The antibody Fv studied here covers a surface of a DUF3565 domain-containing protein from Hyphomicrobiales that is made mostly of loops, with a few strand residues among them. All structures and binding effects described are inferred by computation, and none has been observed experimentally.

Target sequence: MWRLVVEAPFEEDIELAVIDDEGIHALIFPCQRLSGGWANALTGEMLEVHPTHWRAWKMQRCDACDLH

Starting design: VH: EVQLQQSGGELAKPGASVKMSCKSSGYGFEISLFHWAKQAAGAGLEWIGYIFLVQGTIAYNAAFKGKATLAADKSSSTAYMAAAALTSEDSAVYYCARYDGSYSSYWGQGTTLTVSS VL: DVLMTQAPLTLPVSLGDQASISCRSSQALSNSNGYYFLEWYLQKPGQSPALLIYKISNRASGVPDRFSGSGSGTDFTLKISRVEAEDLGVYYCFQRYNGRFTFGGGTKLEIK

In silico complex, binder last:
């Protein structure tokens, strides 16, 4: 379930998305909320993104998940 | 399950180049980060760099810029590290590792490089 | 570049002792500097490194609860409440800061 990005927790891996009239546009890697913005949880780099929603990052172990 | 299989040991002459491989089984190659570390005999781990295909990014430890080159081939699910202008200081075991957000430990078995003097 | 300094370099212990390993970063790690990306690895003799602790204090799958991690700012600690023979090896702290990763120098845990 997607929640408003202002509610995003710190120190957890999260999925970030922009949800607009065209649909859900999610990043395909885990992210983390930092006091200065959002980071790629794999690289530790700060992201230049303006997400609207978040949800918990789900470890994806399905054969087809990488293609979507 | 994900496993990393590295290429076999290498013996090289000074000034030569080598290219070692790290084949990842399972799915998720393109959306995983692969990084490499060097461990000289009796020494600690030293980070070399990473490649992350989905973002199109490659990053290097400054000490390895110009020495190491990282690449990946998604069709074979294989990450590569090449090293140029070899000296005896490049003799080490080289490890590849994978981050995919699972916090599982994915490390290859290591590739031993020996540069003759 | 963030340097990671470990102490001690060698830690001799008796089985059943508590062990404590220190890791200090060369710059203050904060939420915006990504210090939440601090990990501990164990490299047992003759083996590849294996993840022990992630995000400062979370144990990786299969890691016994006698291992605990803590810290903030520039100071981080790994504790082993009761050392067992299978814990022998070299412990590394590791950080992922702004696209540049760094290992600490290592701490060798050995039995007296």
């Amino acid at each position: 379930m997607w929640r408003l990005v202002v509610e995003a927790p710190f120190e957890e891996d999260i999925e970030l998305a922009v949800i607009d009239d065209e649909g859900i546009h999610a990043l395909i890697f885990p992210c983390q909320r930092l006091s200065g913005g959002w980071a790629n949880a794999l690289t530790g780099e700060m992201l230049e993104v303006h997400p609207t929603h978040w949800r918990a990052w789900k470890m994806q172990r399905c054969d087809a998940c990488d293609l979507h | 399950e994900v496993q990393l299989q590295q290429s076999g040991g290498e013996l090289a002459k000074p000034g030569a180049s080598v290219k070692m491989s790290c084949k990842s089984s399972g799915y998720g190659f393109e959306i995983s980060l692969f990084h490499w570390a060097k461990q000289a005999a009796g020494a600690g781990l030293e980070w070399i760099g990473y490649i992350f295909l989905v973002q199109g990014t490659i990053a290097y430890n400054a000490a390895f810029k110009g020495k190491a080159t990282l690449a990946a081939d998604k069709s074979s699910s294989t990450a590569y590290m090449a090293a140029a202008a070899l000296t005896s200081e490049d003799s080490a075991v080289y490890y590849c590792a994978r981050y995919d957000g699972s916090y599982s430990s994915y490390w290859g078995q290591g590739t031993t490089l020996t540069v003759s003097s | 570049d963030v340097l990671m300094t470990q102490a001690p370099l060698t830690l001799p212990v008796s089985l059943g002792d508590q062990a404590s390993i220190s890791c200090r970063s060369s710059q203050a790690l904060s939420n915006s500097n990504g210090y939440y990306f601090l990990e501990w690895y164990l490299q047992k003799p003759g083996q590849s490194p294996a993840l022990l602790i992630y995000k400062i204090s979370n144990r990786a799958s299969g890691v016994p609860d006698r291992f605990s991690g803590s810290g903030s700012g520039t100071d981080f600690t790994l504790k082993i409440s009761r050392v067992e023979a299978e814990d022998l090896g070299v412990y590394y702290c590791f950080q992922r800061y702004n696209g540049r990763f760094t290992f600490g120098g290592g701490t060798k845990l050995e039995i007296k």

Binder residues are labelled VH or VL and numbered sequentially along each chain; unlabelled residues belong to the target. Initially, VH meets Ile28, Phe29, Leu42 and Thr43 through CDR-H1 and CDR-H2, and Asp13 and Met59 through CDR-H3. VL lies against Gln32, Leu34 and the segment from Ala41 to Gly44. Each candidate is made from, and compared with, the working design, the best one so far.

## Candidate 1: VH 28

With VH Gly28→Met in CDR-H1, predicted binding is unchanged. The glycine has no stable contact, whereas methionine rests against Met59. Elsewhere, VL Tyr35 gains Gln32 and VL Tyr36 leaves Leu34. The added packing brings no net benefit, and the mutation is dropped.

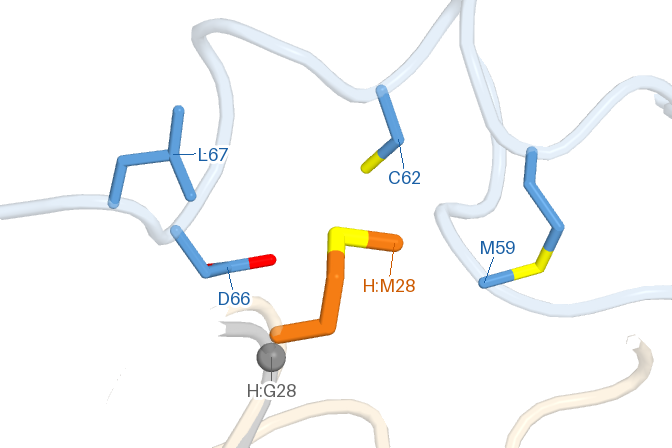
VH Gly28→Met near Met59 and Cys62, with the old side chain in gray, the new in orange and target residues in blue. Throughout, dashed lines are the polar contacts of just the one model drawn; a bond that most other predictions lack is treated as absent in the text.

## Candidate 2: VH 28

VH Gly28→Ser also leaves predicted binding about the same. The small polar side chain only grazes Cys62, which suggests a peripheral position. Glycine stays.

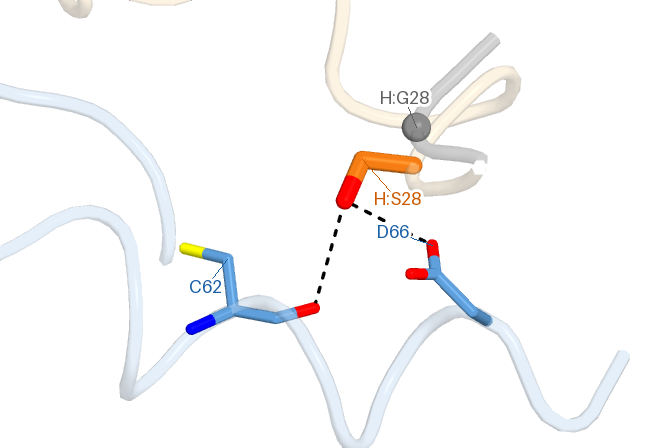
VH Gly28→Ser with Cys62 and Asp66.

## Candidate 3: VL 32

VL Ser32→Leu, in CDR-L1, makes no appreciable difference to predicted binding. Both side chains merely brush Ser35, so leucine apparently finds nothing to bury itself against. It is not retained.

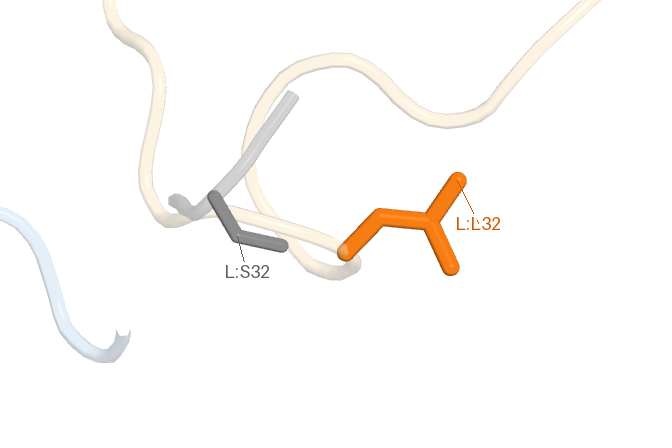
VL Ser32→Leu, with the old binder laid onto the new pose and no target residue close enough to draw.

## Candidate 4: VH 100

VH Asp100→Glu, in CDR-H3, is predicted to boost binding. Both acids lie against Met59, but the pose shifts. VH Ile31 now packs against Trp57 and Met59, and the VH Ser102 backbone hydrogen-bonds to Asp13. In exchange, Asp13 loses its hydrogen bond with VH Tyr103 and its salt bridge with VL Lys55, and VL Tyr36 leaves Leu34.

Because the charge is conserved, the extra methylene probably helps by letting the Fv sit differently. This becomes the working design.

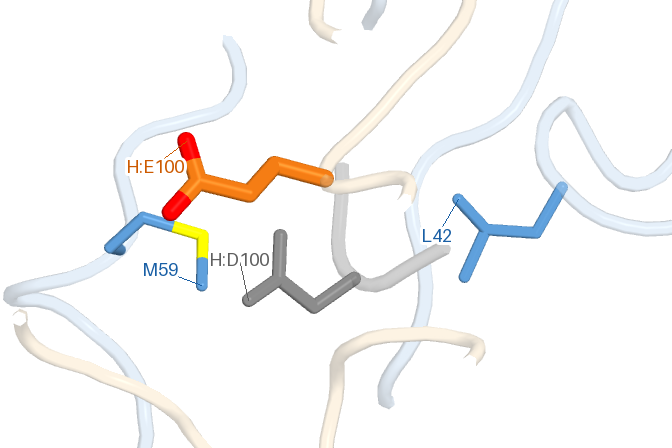
VH Asp100→Glu with Leu42 and Met59.

## Candidate 5: VH 28 and 55, VL 33

Predicted binding is weaker with VH Gly28→Trp/VH Gln55→His/VL Asn33→Ser. The tryptophan gains packing against Lys58 and Met59, but the CDR-H2 histidine lies on Phe29 without the glutamine's hydrogen bond to Asn40. The shorter CDR-L1 serine keeps Leu34, Met46 and one hydrogen bond to Ser35, while losing Gly36 and the backbone pairing with Ser35. VH Ile31 also leaves Cys62. The lost polar contacts may outweigh the new packing, and the set is discarded.

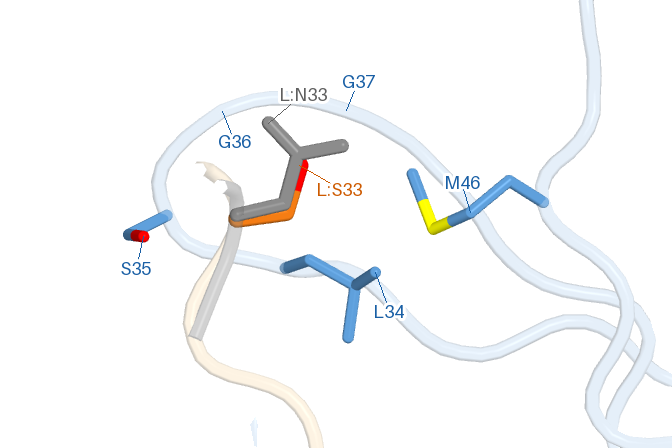
VL Asn33→Ser with Leu34, Ser35, Gly36 and Met46.

## Candidate 6: VL 31, 55 and 97

For VL Asn31→Arg/VL Lys55→Pro/VL Tyr97→Leu, predicted binding is unchanged. VL 31 and VL 97 are marginal to the interface before and after. Proline in CDR-L2 cannot donate the lysine's hydrogen bonds to Gln32 and the Phe10 backbone, and VL Asn33 loses Ser35 and Gly36. The contacts do not explain why these losses are tolerated. The working design stands.

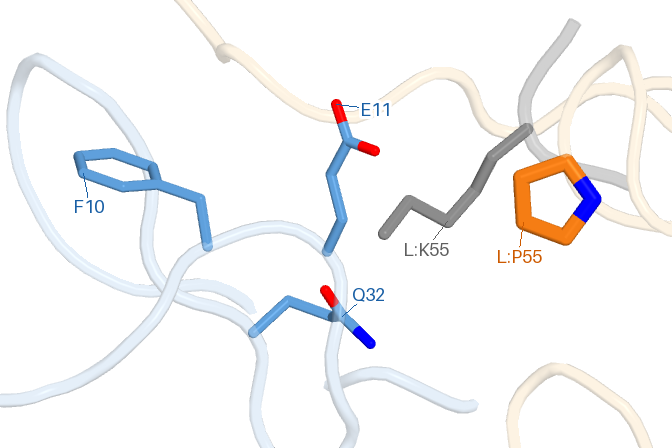
VL Lys55→Pro with Phe10, Glu11 and Gln32.

## Candidate 7: VH 102 and 103, VL 36

Predicted binding is improved by VH Ser102→Val/VH Tyr103→His/VL Tyr36→Leu. In CDR-H3, valine keeps the backbone hydrogen bond to Asp13 and trades the serine's side-chain bonds to Asp13 and Gln32 for packing against Gln32 and Ala41. Histidine hydrogen-bonds to Asp13, where tyrosine only packed. VL 36 has no lasting contact in either form, and VL Asn33 loses Leu34 and Ser35.

Plausibly, valine covers nonpolar surface while histidine takes over as the carboxylate's partner, although the effects cannot be separated. All three mutations are carried forward.

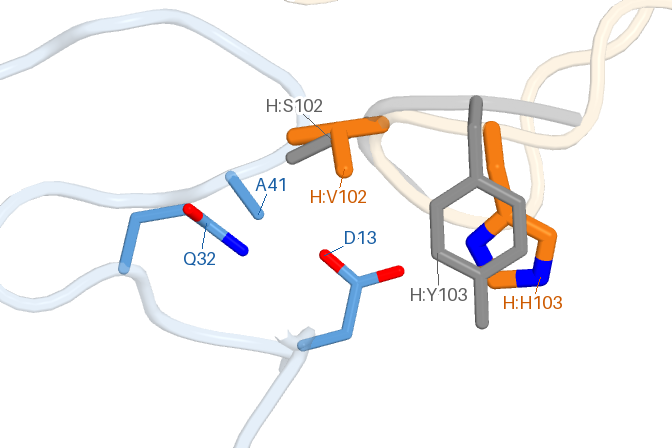
VH Ser102→Val/VH Tyr103→His with Asp13, Gln32 and Ala41.

## Candidate 8: VL 96

VL Arg96→Lys, in CDR-L3, is predicted to diminish binding. Arginine hydrogen-bonds to the backbone of Ala41 and Leu42, whereas lysine only skims this loop. VL Asn33 gains contacts with Ser35 and Met46, and VL Tyr35 loses Leu34. Positive charge alone seems insufficient: the broad guanidinium group can span neighbouring carbonyls more readily than an amine. Arginine stays.

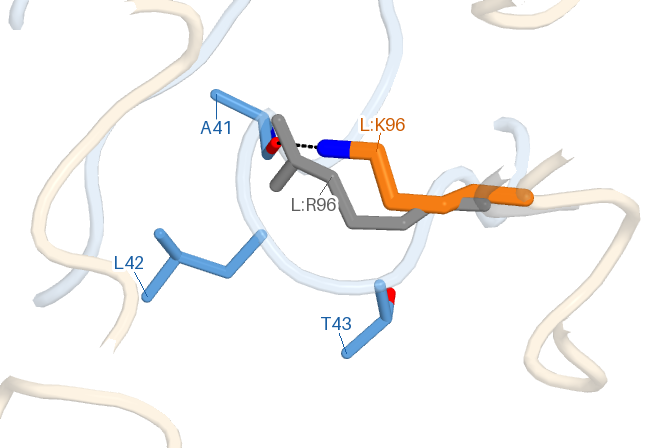
VL Arg96→Lys with Ala41, Leu42 and Thr43.

## Candidate 9: VH 27, VL 99 and 101

With VH Tyr27→Gly/VL Gly99→Phe/VL Phe101→Ile, predicted binding is much weaker. No reliable pose emerges, so only the former contacts can be read. VH Tyr27 lies against Gln60, while in CDR-L3 VL Gly99 bonds backbone to backbone with Thr43 and VL Phe101 packs against it. Removing aromatic rings or crowding that close approach could each be responsible. The set is rejected.

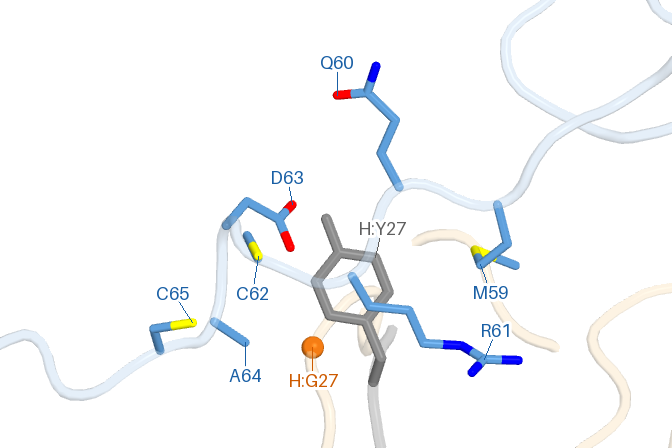
VH Tyr27→Gly with Met59, Gln60 and Asp63.

## Candidate 10: VH 33 and 55

VH Leu33→Phe/VH Gln55→Met sharply reduces predicted binding. In the working design, the CDR-H1 leucine meets Leu42, and the glutamine rests on Phe29 and hydrogen-bonds to Asn40. The candidate cannot be placed with confidence. A ring may be too bulky beside Leu42, and methionine lacks the amide that suits Asn40. Neither is kept.

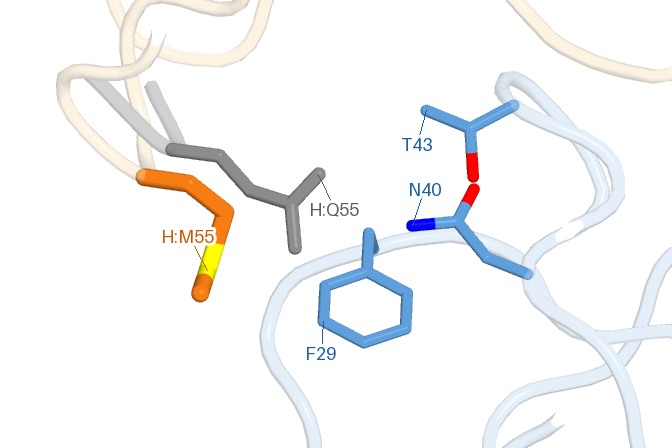
VH Gln55→Met with Phe29, Asn40 and Thr43.

## Candidate 11: VH 33, VL 55

Predicted binding is reduced for VH Leu33→Ile/VL Lys55→Tyr. Isoleucine keeps Leu42 and adds Thr43. Tyrosine only packs against Glu11, giving up the lysine's salt bridge to it and the hydrogen bonds to Phe10 and Gln32. That loss is a tempting explanation, but candidate 6 tolerated proline here, so tyrosine's bulk or isoleucine's branching may matter instead. The pair is dropped.

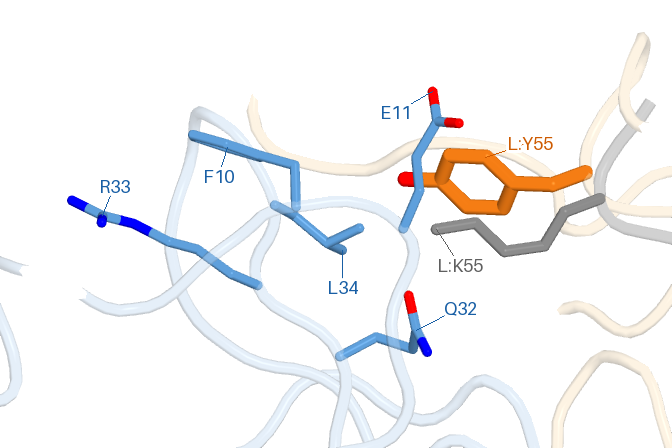
VL Lys55→Tyr with Phe10, Glu11 and Gln32.

## Candidate 12: VH 33 and 101, VL 37

VH Leu33→Arg/VH Gly101→Leu/VL Phe37→Tyr is predicted to diminish binding greatly, and yields no trustworthy pose. The mutations put a charge where leucine met Leu42, a bulky group where glycine skirted Asp13, Pro30 and Leu42, and a hydroxyl on the ring covering Gln32, Ala41 and Gly44. Any of these could upset a close fit, and none is adopted.

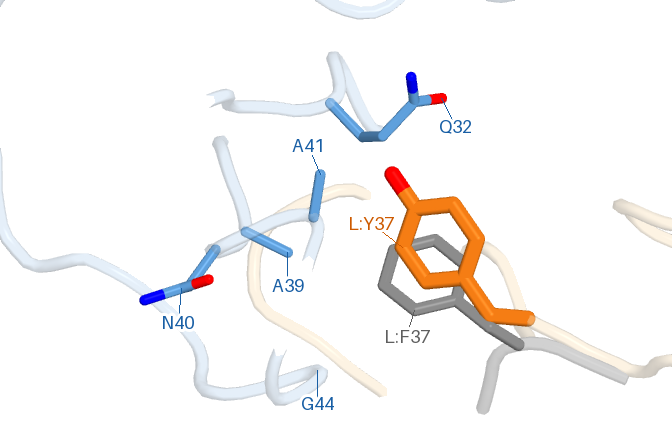
VL Phe37→Tyr, laid onto the earlier design's pose, with Gln32, Ala39, Ala41 and Gly44.

## Candidate 13: VH 101, VL 101

Predicted binding is far weaker with VH Gly101→Ala/VL Phe101→Met. Alanine makes the same faint contacts as glycine. Methionine loses the ring's packing against Thr43 and only grazes Leu42, while VH Gln55 leaves Phe29. Thr43 may need an aromatic cover, or CDR-H3 may need glycine's backbone freedom. Both original residues remain.

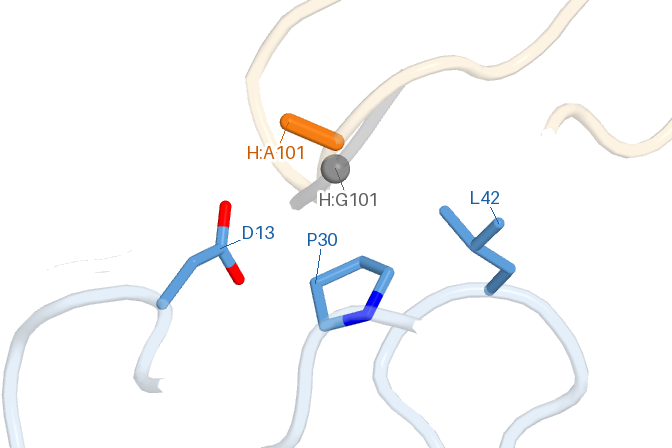
VH Gly101→Ala with Asp13, Pro30 and Leu42.

## Candidate 14: VL 96

VL Arg96→Ser weakens predicted binding. Serine hydrogen-bonds to the Thr43 backbone instead of Ala41 and Leu42, and VL Gly99 loses its own bond to Thr43. Taken with lysine, this points to arginine's particular reach and geometry, and it is again retained.

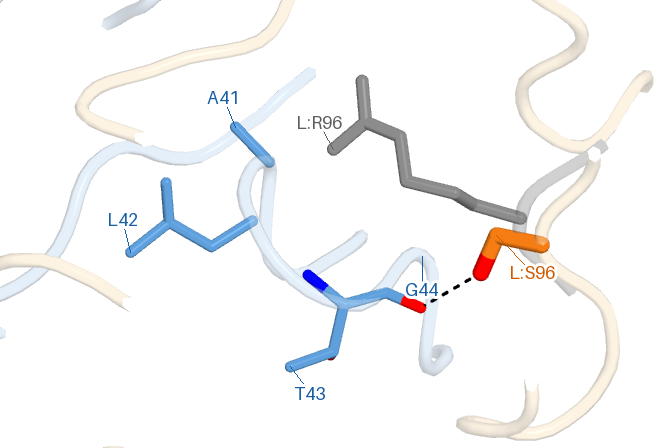
VL Arg96→Ser with Ala41, Leu42, Thr43 and Gly44.

## Candidate 15: VH 102, VL 98 and 99

For VH Val102→Ala/VL Asn98→Gln/VL Gly99→Leu, predicted binding is greatly reduced. Alanine keeps Asp13 and Gln32 but no longer reaches Ala41. Both CDR-L3 positions lose their backbone hydrogen bonds to Thr43, and VH Gln55 loses Asn40. As in candidate 9, a large residue at VL 99 may keep the backbones apart, though it is never tested alone. The set is discarded.

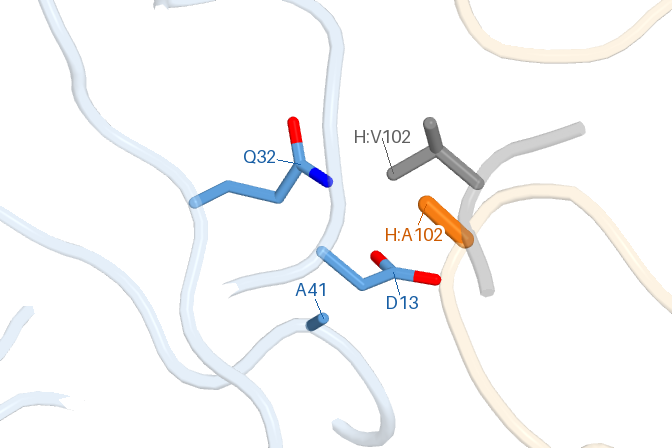
VH Val102→Ala with Asp13, Gln32 and Ala41.

## Candidate 16: VH 31 and 102, VL 35

Predicted binding is weaker with VH Ile31→Thr/VH Val102→Thr/VL Tyr35→Asn. At VH 31, packing against Trp57, Met59 and Cys65 fades to glancing contact. VH Thr102 exchanges packing for hydrogen bonds to Asp13 and Gln32, while VH His103 loses Asp13. VL Asn35 gives up the tyrosine's contacts with Leu34 and Gly44, and VH Gln55 leaves Phe29.

Gains by VL Asn33 at Ser35 and VL Phe37 at Ala39 do not compensate. Small polar residues seem to cover these patches poorly, and the working design stands.

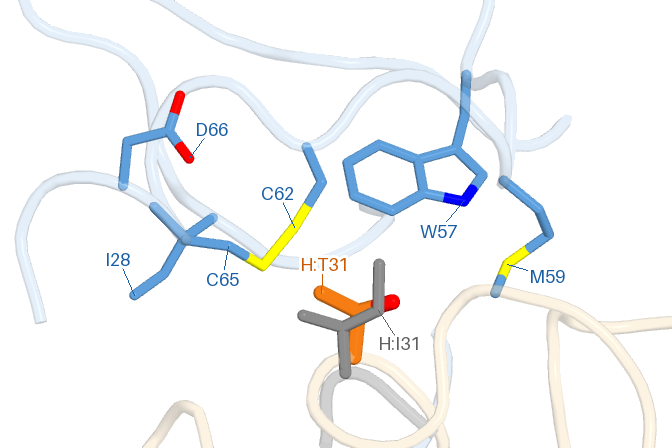
VH Ile31→Thr with Ile28, Trp57, Met59 and Cys65.

## Candidate 17: VH 31 and 32

With VH Ile31→Lys/VH Ser32→Ala in CDR-H1, predicted binding is stronger. Lysine keeps the packing against Trp57 but not Met59 or Cys65. Alanine lightly touches Leu42 as well as Met59, and VH Gln55 leaves Phe29. Lysine's long aliphatic stem may suit the indole, and alanine the nonpolar surroundings, but the contacts do not clearly explain the gain. Both are kept.

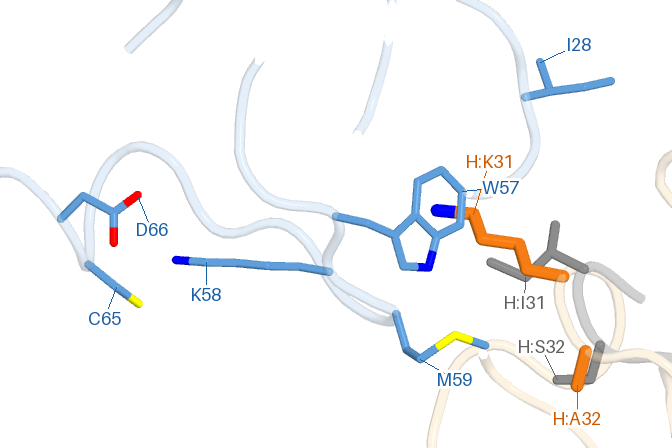
VH Ile31→Lys/VH Ser32→Ala with Ile28, Trp57 and Met59.

## The final design and the target's preferences

Candidate 17 is the best overall, carrying VH Ile31→Lys/VH Ser32→Ala/VH Asp100→Glu/VH Ser102→Val/VH Tyr103→His/VL Tyr36→Leu. Its predicted binding is much stronger than that of the starting design, and its interface is modelled with moderate confidence.

Final design: VH: EVQLQQSGGELAKPGASVKMSCKSSGYGFEKALFHWAKQAAGAGLEWIGYIFLVQGTIAYNAAFKGKATLAADKSSSTAYMAAAALTSEDSAVYYCARYEGVHSSYWGQGTTLTVSS VL: DVLMTQAPLTLPVSLGDQASISCRSSQALSNSNGYLFLEWYLQKPGQSPALLIYKISNRASGVPDRFSGSGSGTDFTLKISRVEAEDLGVYYCFQRYNGRFTFGGGTKLEIK

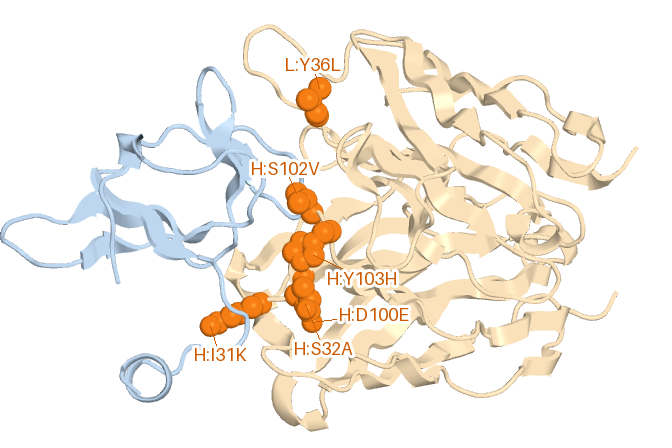
The final complex, with the target in pale blue, the binder in pale orange and side chains that differ from the start as orange spheres.

The predictions favor a binder that grips the loop from Ala41 to Gly44 by both its backbone and its side chains. Single mutations give the firmest support to arginine at VL 96, which bonds to that backbone, and to glutamate over aspartate at VH 100, beside Met59. Around the loop, the preferred design has leucine at VH 33, glycine at VL 99 and VH 101, and aromatic rings at VL 37, VL 101, VH 50 and VH 52, the last two never varied.

Combined mutations suggest a compact hydrophobe at VH 102 against Gln32 and Ala41, a hydrogen-bond donor at VH 103 for Asp13, an amide at VH 55 for Asn40, and enough side chain at VH 31 and VL 35 to cover Trp57 and Leu34. Extra contact at VH 28 or bulk at VL 32 offers no predicted gain. The predictions argue against replacing VL Arg96, enlarging the interface glycines, placing bulk or charge against Leu42, and removing the ring that covers Thr43 from VL 101.